# Nanobody variants against a YafQ family toxin

The target is a bacterial YafQ family toxin from a type II toxin-antitoxin system.

Target sequence: MRKVSRTTQFKKDVKRIQKRGKRFDTFKSIIIQLAKGEKLSERFRDHALVGEYKGSRECHIEPDWLLIYELTDDEIVLVRTGSHADLFK

Starting nanobody, numbered sequentially: ELQLVESGGGLVQAGGSLTVSCAASGRTISDYSMGWSRQAPGKERELVAVIEDNGITYYADTVKGRFTISRDNAKNTLYLQMNSLKPEDTAMYYCAALNFGPNFEFYWGQGTQVTVSG

Backbone model:
Amino acid sequence: MRKVSRTTQFKKDVKRIQKRGKRFDTFKSIIIQLAKGEKLSERFRDHALVGEYKGSRECHIEPDWLLIYELTDDEIVLVRTGSHADLFK
Amino acid sequence: ELQLVESGGGLVQAGGSLTVSCAASGRTISDYSMGWSRQAPGKERELVAVIEDNGITYYADTVKGRFTISRDNAKNTLYLQMNSLKPEDTAMYYCAALNFGPNFEFYWGQGTQVTVSG
């Protein structure tokens, strides 16, 4: 099972989304599955980011709710989360 | 390093169509999630459309069904096809490129004006 850590920016991203009243049930389930090394359902569109940074990945908690994370051998680092508009700012 | 130059804006009548383009140089756009934002006079910039590096698309509700984002990696160019244009689509349209890789790269173009009359 991988360790889970969070960036400072990720914590700020989460606060912004919480203020919008979003529920985090699916989000938490995705994090648990990733920590256990389980495959996510195809509907979450989980994939490696193009452009060579080994371990960087993106998935869609909802169509307009992205999770950006990095995988190492024993760790998941939660990097960013938010809407497309949040991340294209 | 990555440079983005928009073109194809202009004056068009309501109900008409227009394609704007974003030519990129310095780097290939295939490594980026690409997007279009727009800013109308007196308004905040809003994200209009995104095409992700893996081809997944996102559209703002205000343009869904009328606008289509696409890219041509061979020409290193991003497109926005705008159909059924309305006066409220009048804005400066900006191309953007975003990569969450090691250096967190984010680039803007200078914009192209789209004006919808009638």

All structures and changes in binding described here come from computation, not experiment.

## CDR2 and CDR3

Variant 1. Binder D53 rests against target V50, hydrogen-bonds to its backbone and lies near target E58. Binder F106 touches target F88 and K89. What do the swaps D53G and F106L do?

Result: A predicted gain makes this variant the incumbent, the design that later variants build on until one ranks better. G53 only grazes target V50, L106 keeps target F88, and binder N99 meets target Y53. Relieving repulsion from E58 may outweigh the lost hydrogen bond, though neither swap is tested alone.

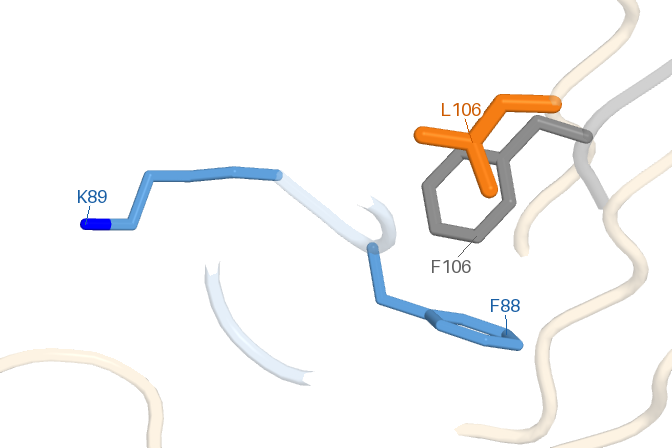
F106L beside target F88 and K89, with the old side chain gray, the new one orange and target residues blue. Throughout, dashed lines are the polar contacts of just the one model drawn; only those that persist from model to model count as bonds in the text.

Variant 2. Binder V50 lies against target H84 and F88, and binder F100 against target L49, I68 and L87. How do V50H and F100V fare?

Result: The pair ranks worse. H50 keeps both partners, but V100 reaches only target L49 and S56. Despite new contacts elsewhere, binder E52 loses its hydrogen bond to target H84 and binder L98 leaves target L87. Valine may underfill the hydrophobic patch, or histidine may disturb its neighbours.

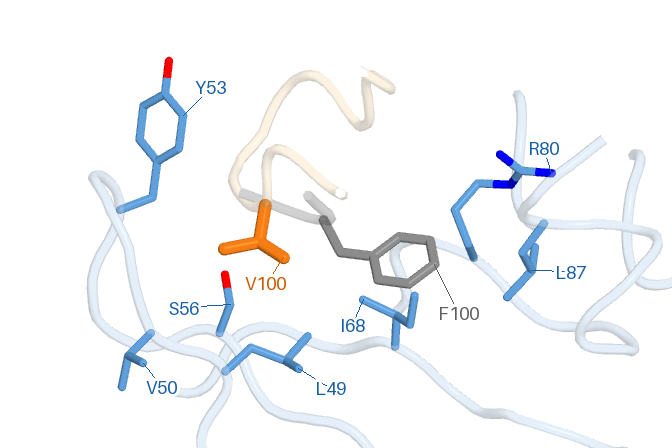
F100V among target L49, V50, Y53, S56, I68, R80 and L87.

Variant 3. Binder E52 hydrogen-bonds to target H60 and H84 but sits close to the negative charge of target E58. What follows from E52I?

Result: The predicted loss is large, and the binder cannot be placed reliably. Isoleucine removes the charge but cannot hydrogen-bond to the histidines, suggesting that those bonds outweigh any repulsion.

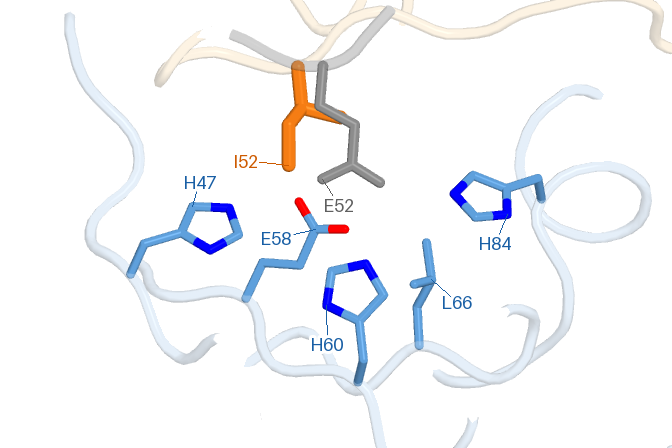
E52I with target H47, E58, H60, L66 and H84.

Variant 4. E52K reverses the charge facing target E58, H60 and H84, while G101D replaces a glycine that brushes target Y53. How does this compare with the incumbent?

Result: It is far inferior by the score and yields no dependable complex. Lysine could attract E58 but cannot accept hydrogen bonds as glutamate does, which may explain the loss. G101D could also contribute.

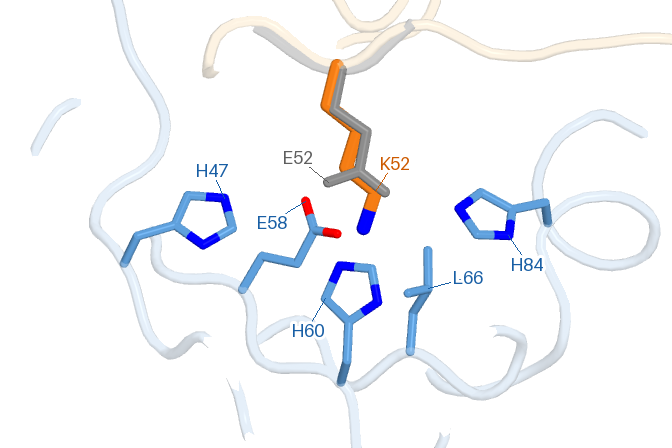
E52K overlaid on the earlier design's pose, with target H47, E58, H60, L66 and H84.

## CDR1 and the tip of CDR2

Variant 5. Binder D31 skims target V50 and G51, and binder N54 hydrogen-bonds to target H47 in the same loop. What happens with D31T and N54S?

Result: The variant ranks better, and both swaps join the incumbent. T31 packs against target V50, while S54 touches H47 without the hydrogen bond. Binder N99 loses target Y53. Threonine's methyl group plausibly suits valine better than a carboxylate does, but the credit cannot be divided.

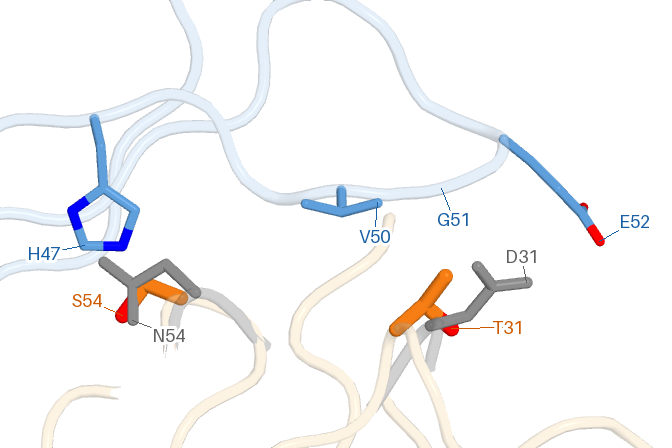
D31T and N54S with target H47, V50, G51 and E52.

Variant 6. Binder S33, in CDR1, sits against target F88. What does S33A do?

Result: It is superior by the score and is carried forward. A33 still touches F88, while binder F100 gains target E58 and binder F104 gains target L87. A small nonpolar side chain probably suits the aromatic ring better than a hydroxyl that must shed water.

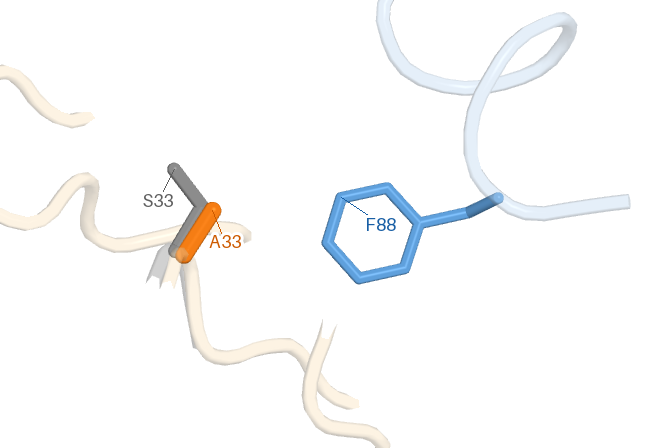
S33A next to target F88.

## Around target H60, H84 and the C-terminus

Variant 7. Binder E52 bonds to target H60 and H84, and binder L106 now touches target F88 and K89. Where do E52L and L106F rank?

Result: They rank far worse, with no trustworthy placement of the binder. Losing the histidine bonds is a likely cause, as with E52I, although L106F may share the blame.

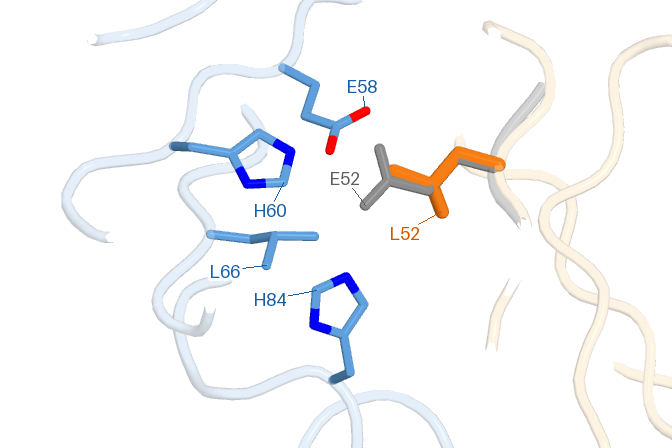
E52L overlaid on the earlier design's pose, with target E58, H60, L66 and H84.

Variant 8. What if E52L, at those same histidines, comes with S54N, at the serine touching target H47?

Result: Again there is a large predicted loss. N54 regains its hydrogen bond to H47, but L52 only grazes target H47, E58 and H60, and the contacts gained with S33A disappear. The restored bond apparently cannot replace those of glutamate.

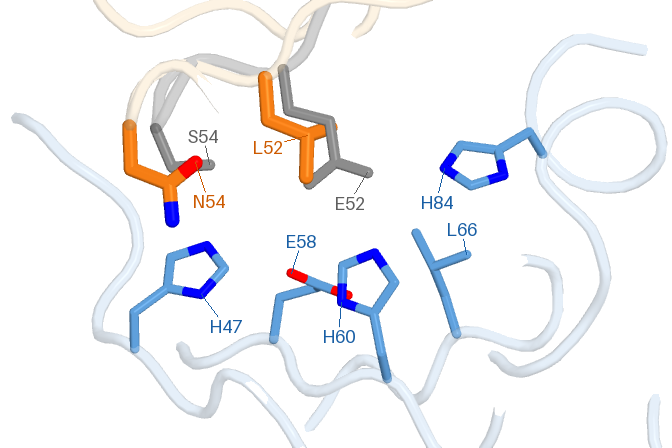
E52L and S54N with target H47, E58, H60, L66 and H84.

Variant 9. E52D keeps the carboxylate that bonds to target H60 and H84, on a side chain one carbon shorter. What is the effect?

Result: The variant is far inferior by the score. D52 makes neither bond yet stays near target E58. Binder S54, I56 and F100 lose target H47, H60 and E58, respectively. Charge alone seems insufficient without glutamate's reach.

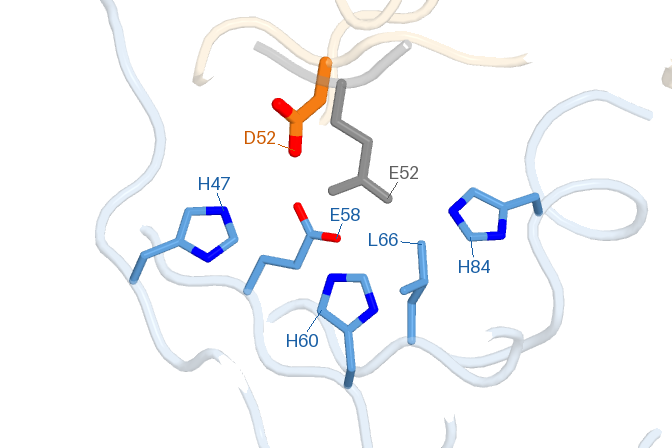
E52D with target H47, E58, H60, L66 and H84.

Variant 10. Binder Y58, in CDR2, lies against target D64 and H84, and binder L106 against target F88 and K89. How do Y58H and L106F perform?

Result: The predicted loss is large, and the binding geometry is uncertain. The smaller ring at 58 may cover its partners less well, but there are no reliable contacts to separate the two effects.

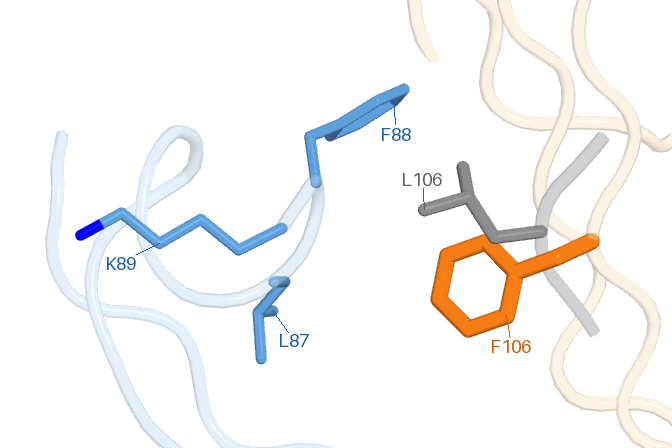
L106F overlaid on the earlier design's pose, with target L87, F88 and K89.

## The CDR2 flank and the hydrophobic patch

Variant 11. Binder I56 touches target R45 and H60, while binder F100 spans target L49, E58, I68 and L87. What comes of I56T with F100L?

Result: The pair is inferior by the score. T56 retains only R45, and L100 only I68. Both side chains are smaller, so reduced packing at either site could account for the loss.

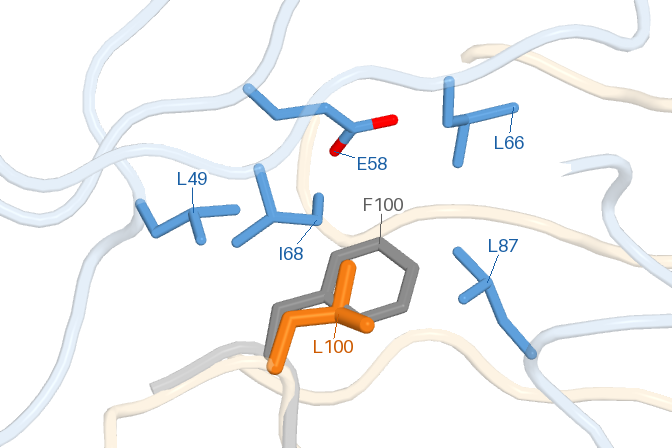
F100L with target L49, E58, L66, I68 and L87.

Variant 12. Binder G35, in CDR1, just reaches target F88, and binder Y58 covers target D64 and H84. What do G35E and Y58D bring?

Result: They bring a large predicted loss and no credible bound arrangement. E35 may crowd F88 with a charged group, and D58 may repel D64.

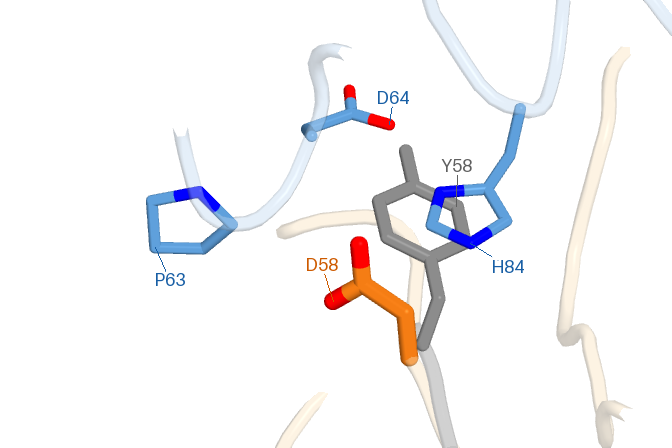
Y58D overlaid on the earlier design's pose, with target P63, D64 and H84.

Variant 13. Binder L98, in CDR3, nestles against target L87 and F88. How does L98M fare alongside Y58H, which changes the ring on target D64 and H84?

Result: The variant ranks far worse. Both new residues keep their partners, though binder F100 loses target E58 and binder F104 loses target L87. These modest changes do not explain the size of the drop.

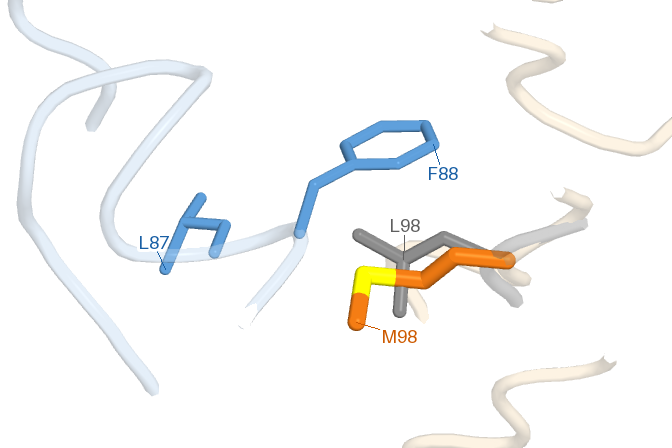
L98M with target L87 and F88.

Variant 14. What if Y58H, facing target D64 and H84, is instead paired with I56T, where isoleucine touches target R45 and H60?

Result: This is a predicted loss. H58 keeps its partners, T56 merely brushes R45, and binder T31 loses target G51. Thinner packing at 56 may contribute. The drop is smaller than in the other Y58H variants, suggesting that the accompanying swap matters.

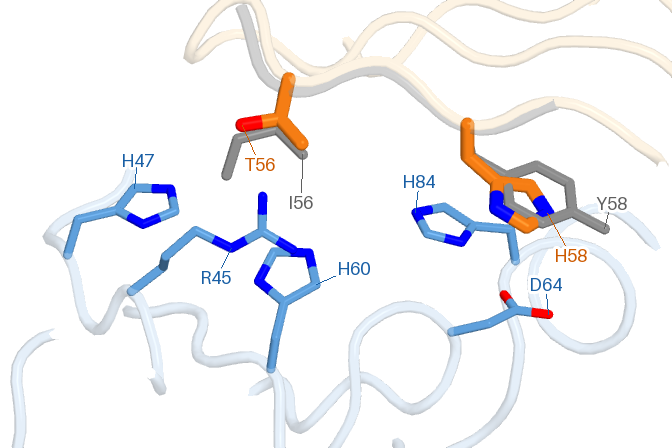
Y58H and I56T with target R45, H47, H60, D64 and H84.

## Facing the helix at target H84 and F88

Variant 15. Binder A33 contacts target F88, and binder E52 bonds to target H60 and H84. What happens with A33T and E52T?

Result: The variant is far inferior by the score, and its placement is unreliable. Threonine can form hydrogen bonds but is probably too short at 52. At 33 it may crowd F88.

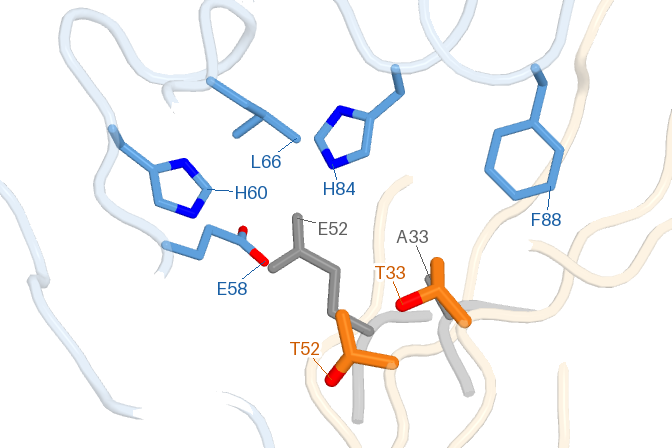
E52T and A33T with target E58, H60, L66, H84 and F88.

Variant 16. G35V enlarges a residue that skims target F88, while E52S shortens the partner of target H60 and H84. How does the pair rank?

Result: It ranks far worse, with no convincing complex. Serine likely cannot span the histidines, and any added cost of valine remains unresolved.

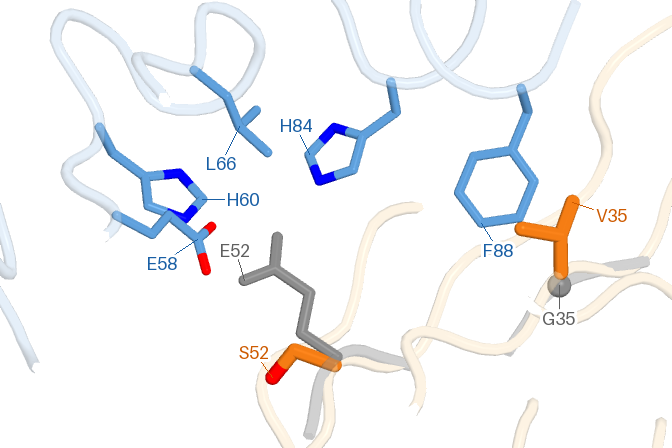
E52S and G35V overlaid on the earlier design's pose, with target E58, H60, L66, H84 and F88.

Variant 17. Binder Y58 rests on target D64 and H84. What does Y58D do alone?

Result: This swap by itself causes a large predicted loss. D58 gives up the ring's packing and puts a negative charge near D64, and both changes probably hurt.

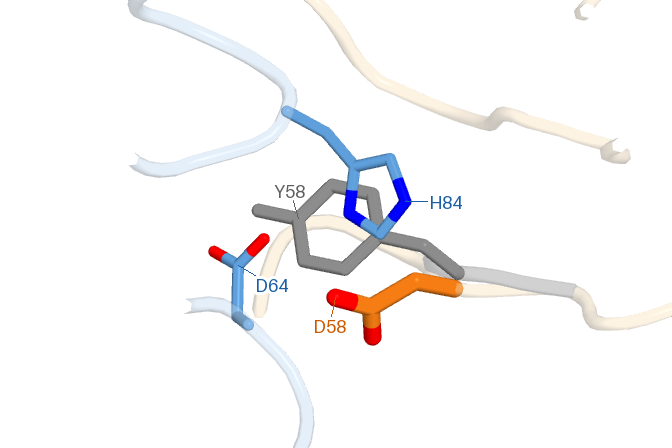
Y58D with target D64 and H84.

## The CDR1 edge and CDR3

Variant 18. Binder T31 touches target V50 and G51, and binder L106 touches target F88 and K89. What follows from T31R and L106F?

Result: The combination ranks worse. R31 keeps G51 and forms a salt bridge with the target's E52, but leaves target V50. F106 keeps only F88, and binder F104 loses target L87. The salt bridge apparently does not repay the lost packing.

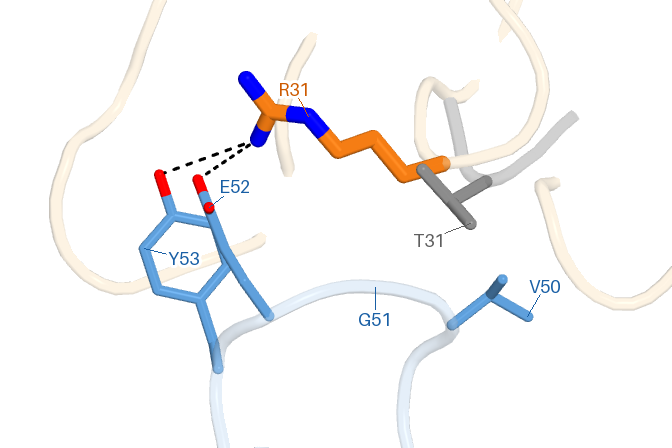
T31R with target V50, G51, E52 and Y53.

Variant 19. Binder F100 covers target L49, E58, I68 and L87, while binder L106 meets target F88 and K89. How do F100W and L106N compare with the incumbent?

Result: They give a predicted loss. W100 keeps only I68 and L87, N106 trades packing for a hydrogen bond to the K89 backbone, and binder F104 exchanges target L87 for V79. Tryptophan may fit the patch poorly, or asparagine may be too polar beside F88.

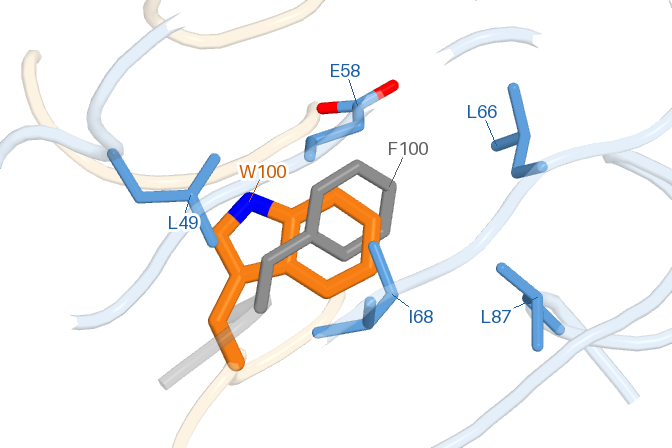
F100W with target L49, E58, L66, I68 and L87.

## The whole interface

The best design carries D31T, S33A, D53G, N54S and F106L. It ranks far better than the start, and its interface is predicted with moderate confidence.

Final sequence: ELQLVESGGGLVQAGGSLTVSCAASGRTISTYAMGWSRQAPGKERELVAVIEGSGITYYADTVKGRFTISRDNAKNTLYLQMNSLKPEDTAMYYCAALNFGPNFELYWGQGTQVTVSG

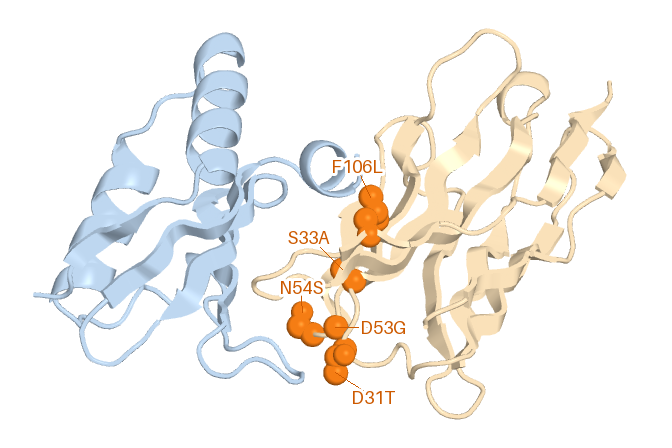
The final complex, with the target pale blue, the binder pale orange and side chains that differ from the start as orange spheres.

The predictions most consistently favor glutamate at binder position 52, reaching target H60 and H84 despite nearby E58. Every variant that replaces it ranks far worse, even with aspartate. They also favor tyrosine at binder 58, against target D64 and H84.

Around target L87 and F88, the modelled interface is largely nonpolar, formed by binder A33, L47, V50, A96, L98, F104 and L106. Of these, only alanine at 33 is shown to help by a single swap. Paired swaps support keeping binder F100 on target L49, I68 and L87, and binder I56 on target R45 and H60. Along the target loop from H47 to G51, the predictions favor small, neutral residues at binder 31, 53 and 54.

They argue against an acid at binder 58 and, less directly, against enlarging G35 or resizing F100. They also discourage trading close packing for an extra salt bridge or hydrogen bond at binder 31 or 106.